The chemical problem at this site is to cover a largely helical surface in which aromatic and aliphatic side chains lie close to acidic ones, burying the former without leaving the latter short of polar partners. The target is a DUF533 domain-containing protein from Clostridium, possibly a single domain of it, and the binder is a 116-residue nanobody. All structures and binding effects described here are computed, and none has been measured.

Target sequence: MQINEILKTETAKRNFLMGLVFLAKVDGVVDETERTFFLNAASSLQLSSESVNEINSCWNKEVMPEINFDNKEEKLFFILQAVQLCSVDGGYTEKERLFIHELAKKLGLKSDSVEKIEAWVERGIQWQAEGNQLLKMEA

Starting nanobody: QVQLQESGGGLVQPGGSLRLSCAASGDIFNALYLGWYRQSPGKQRELVATIFGRFLTFHVYSVKGRFTISRENAKNAWYLQMNSLKPEDTGVYYCHARLGRGRSSWGQGTQVTVSS

Folding the sequences together gives this model.
Amino acid sequence: MQINEILKTETAKRNFLMGLVFLAKVDGVVDETERTFFLNAASSLQLSSESVNEINSCWNKEVMPEINFDNKEEKLFFILQAVQLCSVDGGYTEKERLFIHELAKKLGLKSDSVEKIEAWVERGIQWQAEGNQLLKMEA
Amino acid sequence: QVQLQESGGGLVQPGGSLRLSCAASGDIFNALYLGWYRQSPGKQRELVATIFGRFLTFHVYSVKGRFTISRENAKNAWYLQMNSLKPEDTGVYYCHARLGRGRSSWGQGTQVTVSS
């Protein structure tokens, strides 16, 4: 799935990357490779220098600016990626869950929709773990 | 600690193609991002291409249209297809994985030489 098929406007793409920067800051130690990743992601989306500067400024901010998207699909896409980001290392904590649910509420999404996304991400993790166990079974 | 091993480097003429592979010793399915970096002689290591998460891929601008990053979850691996190679692409190519908070791994590198 390509990001341009879901996020149509520069504002939506900028807001998406800004949200992920803040989630990356919450999720772990930030290093130069993460900063470089987001700058290259913005460049690959052909964002303006103003948008790139705004995304880059998020590394030094404590509070996430208000972000929004143009439609429900974009909002759900963002929350899907946010849950996946926070689920790295099997560490989807209650703090992260509450943060994501608050973001979704601000975007006007129902908590039931967020719960379905969370369940789907968890099933994917379990699916991969089961596949790995099949490779270790006695034959 | 996940171990990464690159393969597929070598000597190639300008305009040629190479496919780099990164094989991981551990599960990378839920990695935050997977990437390829390169280091040219006398220069700092730079990002070439990256995949964010399981579903989102980004193509780095500096090699856009010539290089393509991809992943194969079943083989616990990811790839860099390099087409239309130029002498400027010469360098040591490293794979990198960001696996979680404060956890990342680097491969040992594979030499790519584009000889005019």

Residues are numbered sequentially along each chain, without an antibody numbering scheme. Every change is made in the binder and compared with the template, the best design so far.

The first trial, Leu32Lys in CDR1, raises predicted affinity. Leucine rests against the target's Leu85 and Val88; lysine keeps those contacts and adds a salt bridge to target Glu34, which also accepts a hydrogen bond from binder Tyr33. A hydrocarbon stem ending in a positive charge seems well suited to this boundary between nonpolar and acidic surface. Lys32 enters the template.

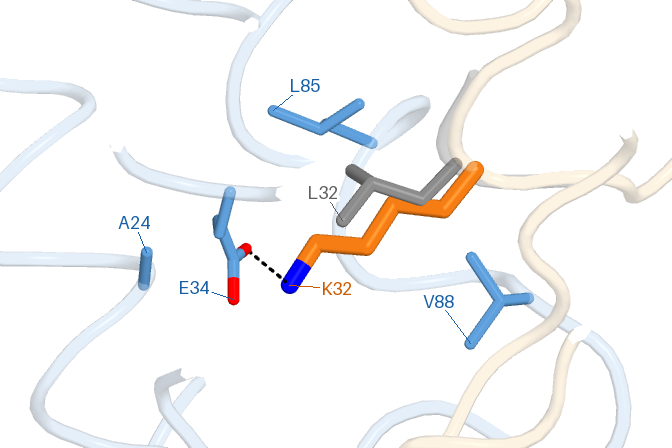
Leu32Lys beside target Glu34, Leu85 and Val88, with the old side chain in gray, the new one in orange and target residues in blue. Only one of the repeated predictions is pictured each time, with dashes for its possible hydrogen bonds; only those that persist from model to model count as bonds in the text.

With Lys32Leu + Tyr33Asn, the design is expected to be a far weaker binder. In the template, Lys32 and Tyr33 both engage target Glu34, and the tyrosine ring lies against Phe37. The variant yields no reliable bound structure. Leu32 was compatible with a modelled complex at the start, so losing the tyrosine probably adds to the damage.

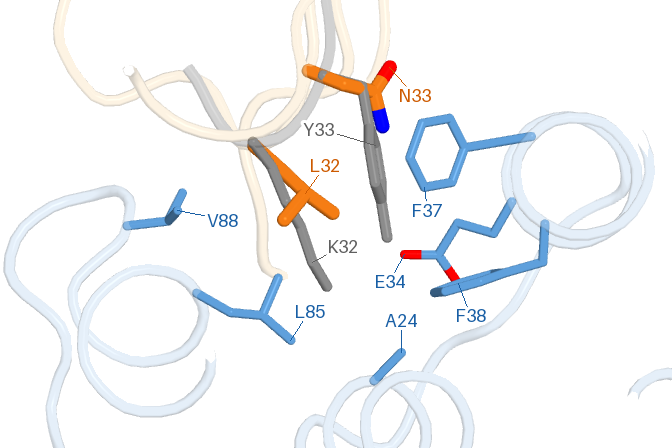
Lys32Leu + Tyr33Asn with target Glu34, Phe37, Phe38, Leu85 and Val88.

Gly100Leu, in CDR3, lowers predicted affinity. Glycine only grazes target Val88 and Asp89, whereas leucine presses against Asp89, and the salt bridge from binder Arg103 to that aspartate disappears. A nonpolar contact is probably a poor exchange for a charged partner at a carboxylate.

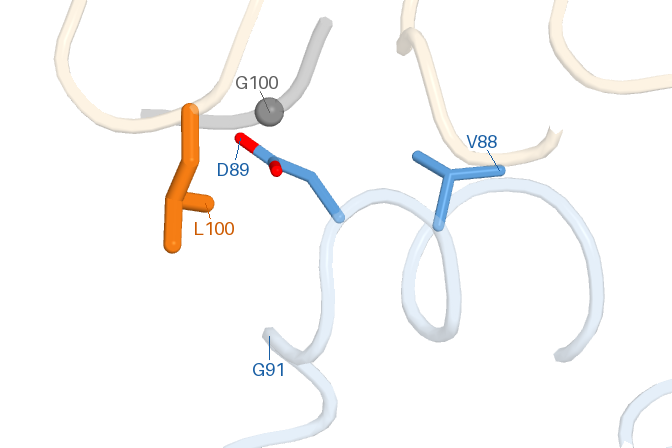
Gly100Leu near target Val88 and Asp89.

Predicted affinity falls sharply with Thr50Lys in CDR2. The compact threonine sits against target Phe37, and with lysine no complex can be modelled with confidence. A long, charged side chain may be hard to accommodate against this ring.

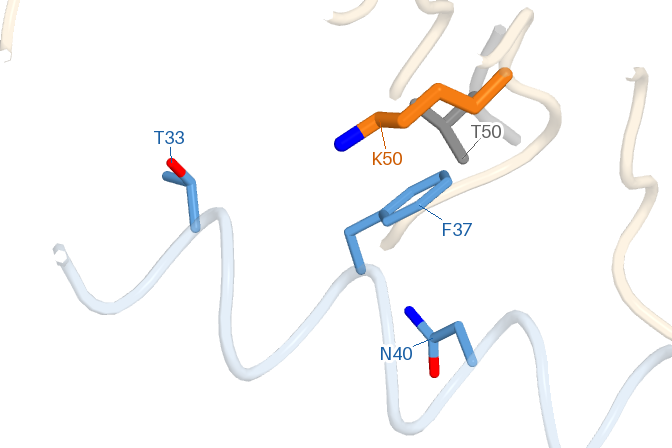
Thr50Lys with target Thr33, Phe37 and Asn40.

Lys32Leu + Phe52Ile is expected to give a much weaker binder. The pair removes the salt bridge to target Glu34 and the CDR2 ring that meets target Phe37 and Phe38. No dependable binding geometry emerges, so the contacts cannot show how the loss divides between the changes.

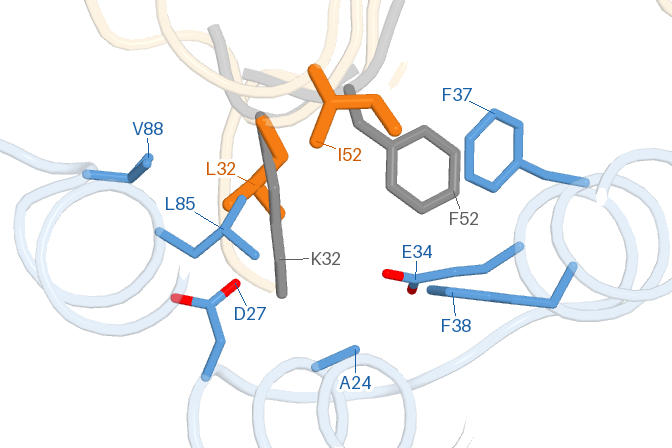
Lys32Leu + Phe52Ile with target Glu34, Phe37, Phe38, Leu85 and Val88.

For Lys32Thr, predicted affinity is far lower. Threonine cannot form the salt bridge to target Glu34 and scarcely reaches Leu85 and Val88. Binder Phe52 shifts from target Phe38 toward Leu20 and Leu85, and framework Leu47 leaves Thr36 and Phe37, suggesting that the interface settles differently without the lysine.

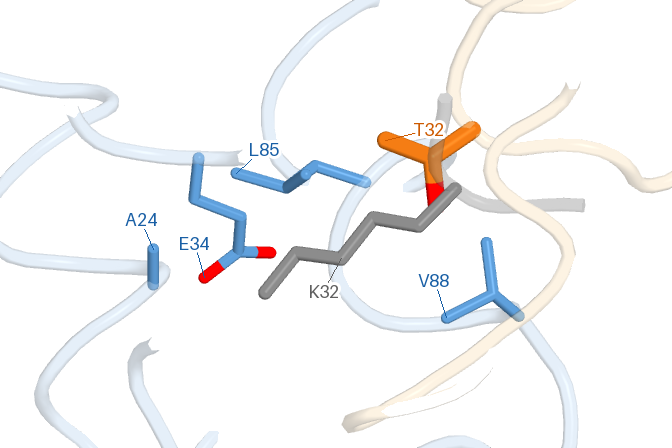
Lys32Thr with target Glu34, Leu85 and Val88.

Asn30Asp, in CDR1, makes for a weaker predicted binder. Aspartate retains the contact of asparagine with target Val88 and gains a main-chain hydrogen bond with Asp89, while binder Lys64 loses its bond to the backbone of target Ser44. Placing a negative charge near Asp89 may cost more than the new bond returns.

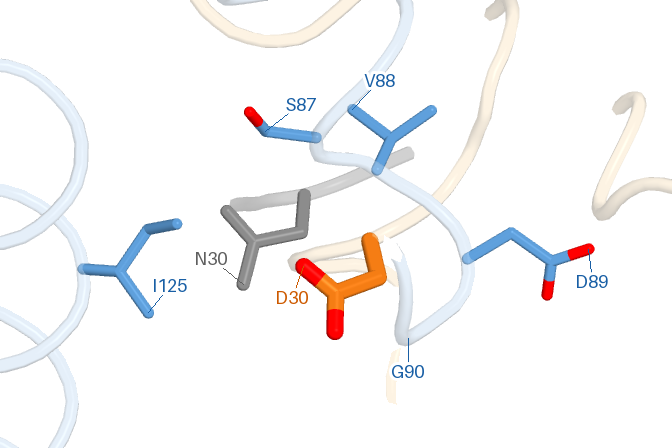
Asn30Asp near target Val88, Asp89 and Gly90.

Lys32Val leaves predicted affinity much lower. Valine touches target Val88 but gives up Leu85 and the salt bridge to Glu34, and binder Tyr33 also loses its hydrogen bond to that glutamate. Together, the leucine, threonine and valine variants suggest that position 32 benefits from both length and positive charge.

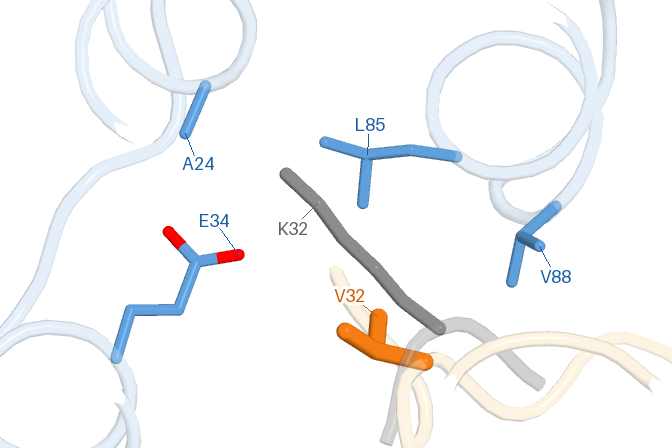
Lys32Val with target Glu34, Leu85 and Val88.

With Arg98Tyr in CDR3, the design is expected to be a stronger binder. Arginine forms salt bridges with target Asp31 and Glu34 and touches Phe37. Tyrosine instead hydrogen-bonds to Asp31 and lies across Asp31, Thr33, Glu34 and Phe37. Broader packing with a polar link retained apparently outweighs the lost charge pairing, perhaps because Lys32 already serves Glu34. Tyr98 is carried forward.

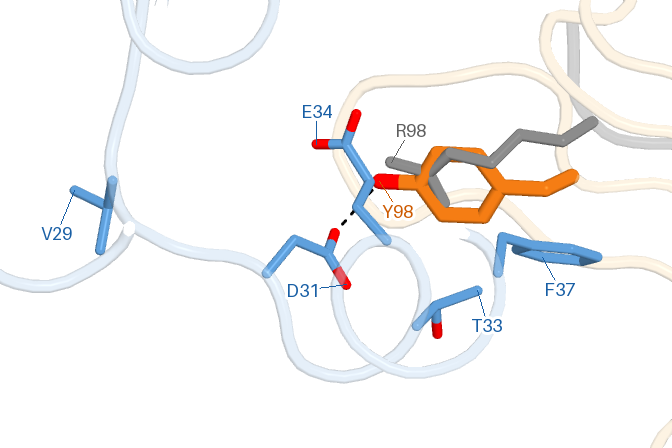
Arg98Tyr with target Asp31, Thr33, Glu34 and Phe37.

Predicted affinity is higher with Arg54Trp in CDR2. Arginine hydrogen-bonds to target Ser87 and leans on Val88. Tryptophan spreads over Gln84, Val88, Trp120, Val121, Gly124 and Ile125, and its backbone bonds to Gln84. The broad indole probably covers this mostly nonpolar patch better than a flexible, charged chain can. Trp54 joins the template.

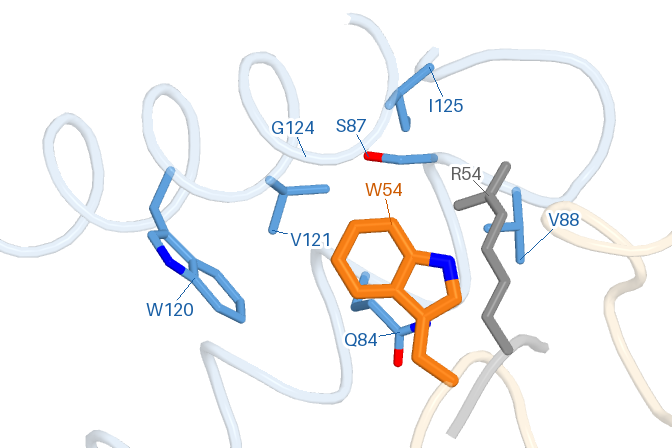
Arg54Trp with target Gln84, Val88, Trp120, Val121, Gly124 and Ile125.

Phe52Ile + Phe58Ile, both in CDR2, is expected to yield a stronger binder. Ile52 keeps target Phe37 and Leu85 but releases Phe38, while Ile58 keeps Ile3 and Leu45 but releases Ala41 and Ser44. Between them, binder Phe55 gains a main-chain hydrogen bond with target Met1, and binder Leu56 gains contact with Phe77 and Gln81. Smaller side chains may let the loop seat more closely, although neither change can be credited alone. Both are retained, and the result shows that Ile52 is tolerated in this background, which includes Lys32.

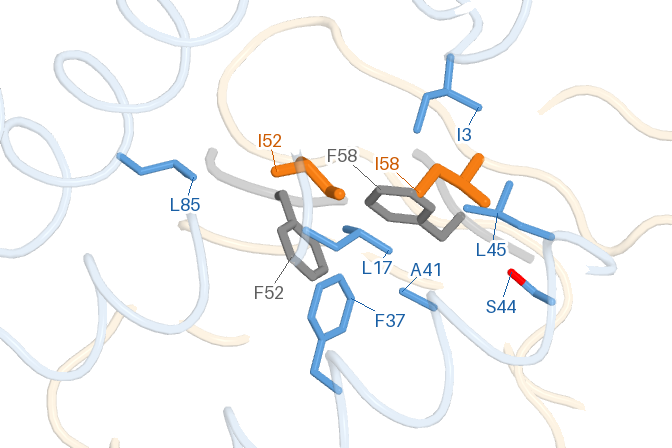
Phe52Ile + Phe58Ile with target Ile3, Phe37, Ala41, Ser44, Leu45 and Leu85.

Arg101Lys + Gly102Ser, in CDR3, leaves predicted affinity essentially unchanged. The hydrogen bonds of Arg101 with target Asp89 vanish, and lysine makes only glancing contact. Serine preserves the backbone bond of Gly102 to target Asp31 and adds one through its hydroxyl. Loss and gain may cancel, or both may be minor, and the template stays as it is.

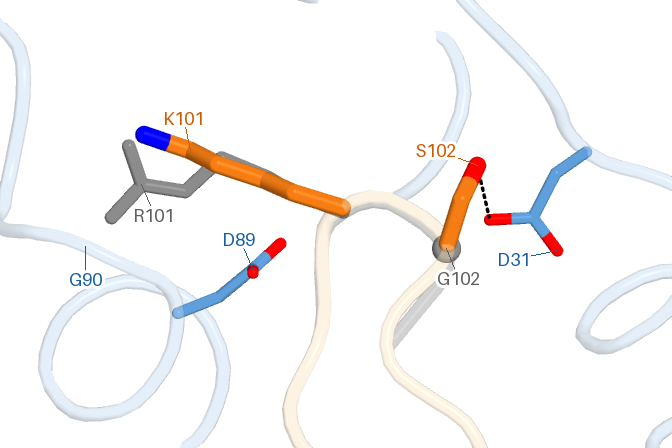
Arg101Lys + Gly102Ser near target Asp31, Asp89 and Gly90.

Phe29Tyr, in CDR1, is expected to bind about as well as the template. Either ring rests on target Gln128, and the tyrosine hydroxyl adds a hydrogen bond to the backbone of Gly124. That bond may simply replace one to water, and the change is not kept.

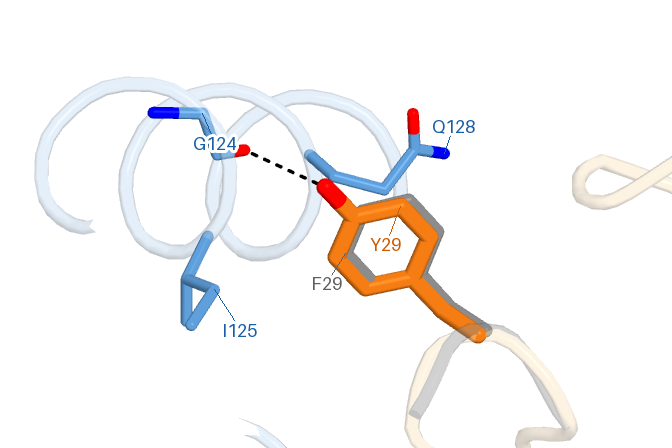
Phe29Tyr with target Gly124, Ile125 and Gln128.

Thr57Tyr, in CDR2, results in lower predicted affinity. Main-chain pairing with target Met1 and Ile3 persists, but the threonine hydroxyl's bond to the Met1 backbone gives way to ring contacts with Met1 and Gln2. Farther off, binder Asp27 loses its hydrogen bond to target Asn132, and Trp54 shifts from Gln84 toward Ser87 and Val88. The bulkier residue may displace the loop as well as removing a useful bond.

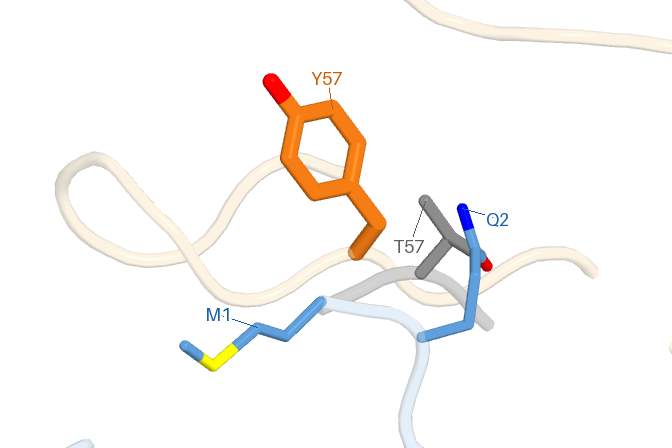
Thr57Tyr beside target Met1 and Gln2.

Gly102Ile has no appreciable effect on predicted affinity. The backbone hydrogen bond to target Asp31 survives, isoleucine adds contact with the same residue, and binder Tyr98 gains a bond to target Glu34. As with serine, the side chain seems to matter little at this CDR3 position, and the template keeps glycine.

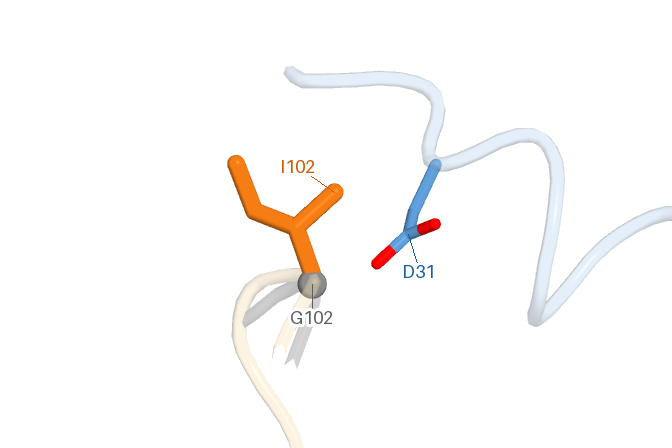
Gly102Ile beside target Asp31.

With Gly53Gln in CDR2, the nanobody is expected to be a far weaker binder. Glycine makes only faint contact with target Gln84 and Leu85, whereas glutamine bonds to the backbone of both and presses on Gln84 and Val88. However, binder Ile52 loses Leu85, Trp54 loses its backbone bond to Gln84, and Asp27 loses Asn132. Glycine probably provides the clearance or backbone shape that its neighbors need.

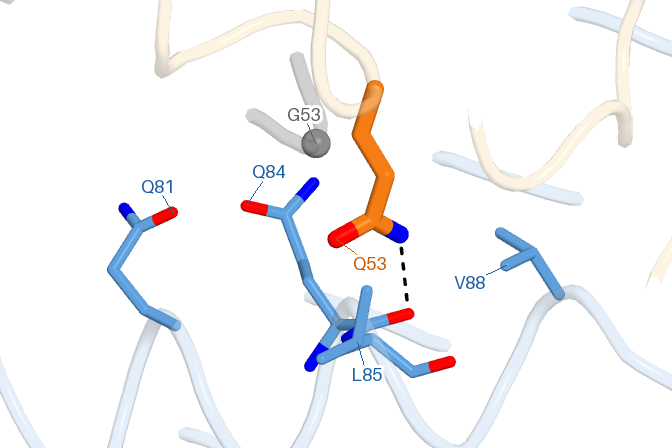
Gly53Gln with target Gln81, Gln84, Leu85 and Val88.

The best design overall carries Leu32Lys + Phe52Ile + Arg54Trp + Phe58Ile + Arg98Tyr. Its predicted affinity is far higher than that of the starting nanobody, and its interface is modelled with confidence.

Final nanobody: QVQLQESGGGLVQPGGSLRLSCAASGDIFNAKYLGWYRQSPGKQRELVATIIGWFLTIHVYSVKGRFTISRENAKNAWYLQMNSLKPEDTGVYYCHAYLGRGRSSWGQGTQVTVSS

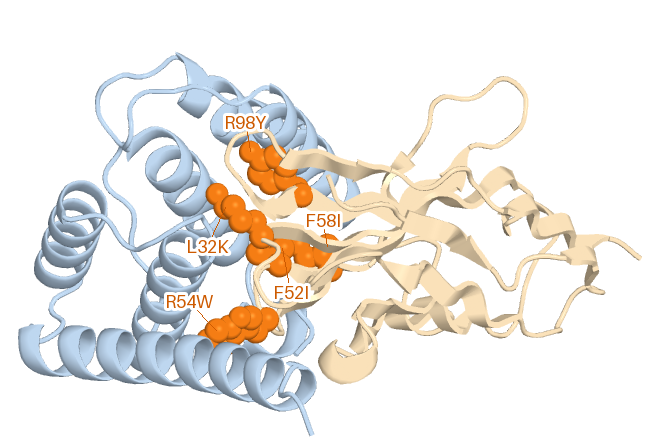
The final complex, with the target in pale blue, the binder in pale orange and side chains that differ from the start as orange spheres.

Against this target, the predictions favor a long, positive side chain at binder position 32, where lysine in the final model pairs with target Glu34 and Asp89 while resting on Leu85. They favor tyrosine at 98, and probably at 33, combining ring packing with hydrogen bonds to the target's acidic Asp31 and Glu34. CDR2 supplies much of the nonpolar interface: a large aromatic at 54 for the patch around target Trp120, Leu56 against Phe16 and Phe77, and the isoleucine pair at 52 and 58 against Phe37, Leu85, Ile3 and Leu45. Small residues are preferred at 50, 53 and 57, the last pairing with the backbone of the target's amino terminus, while positions 29 and 102 accept the alternatives tried.

The predictions argue against short or uncharged residues at 32, a negative charge at 30 or a leucine at 100 next to target Asp89, lysine at 50 against Phe37, and added bulk at 53 or 57. They favor new contacts only where neighboring residues stay well seated, since an extra hydrogen bond alone does not reliably raise predicted affinity.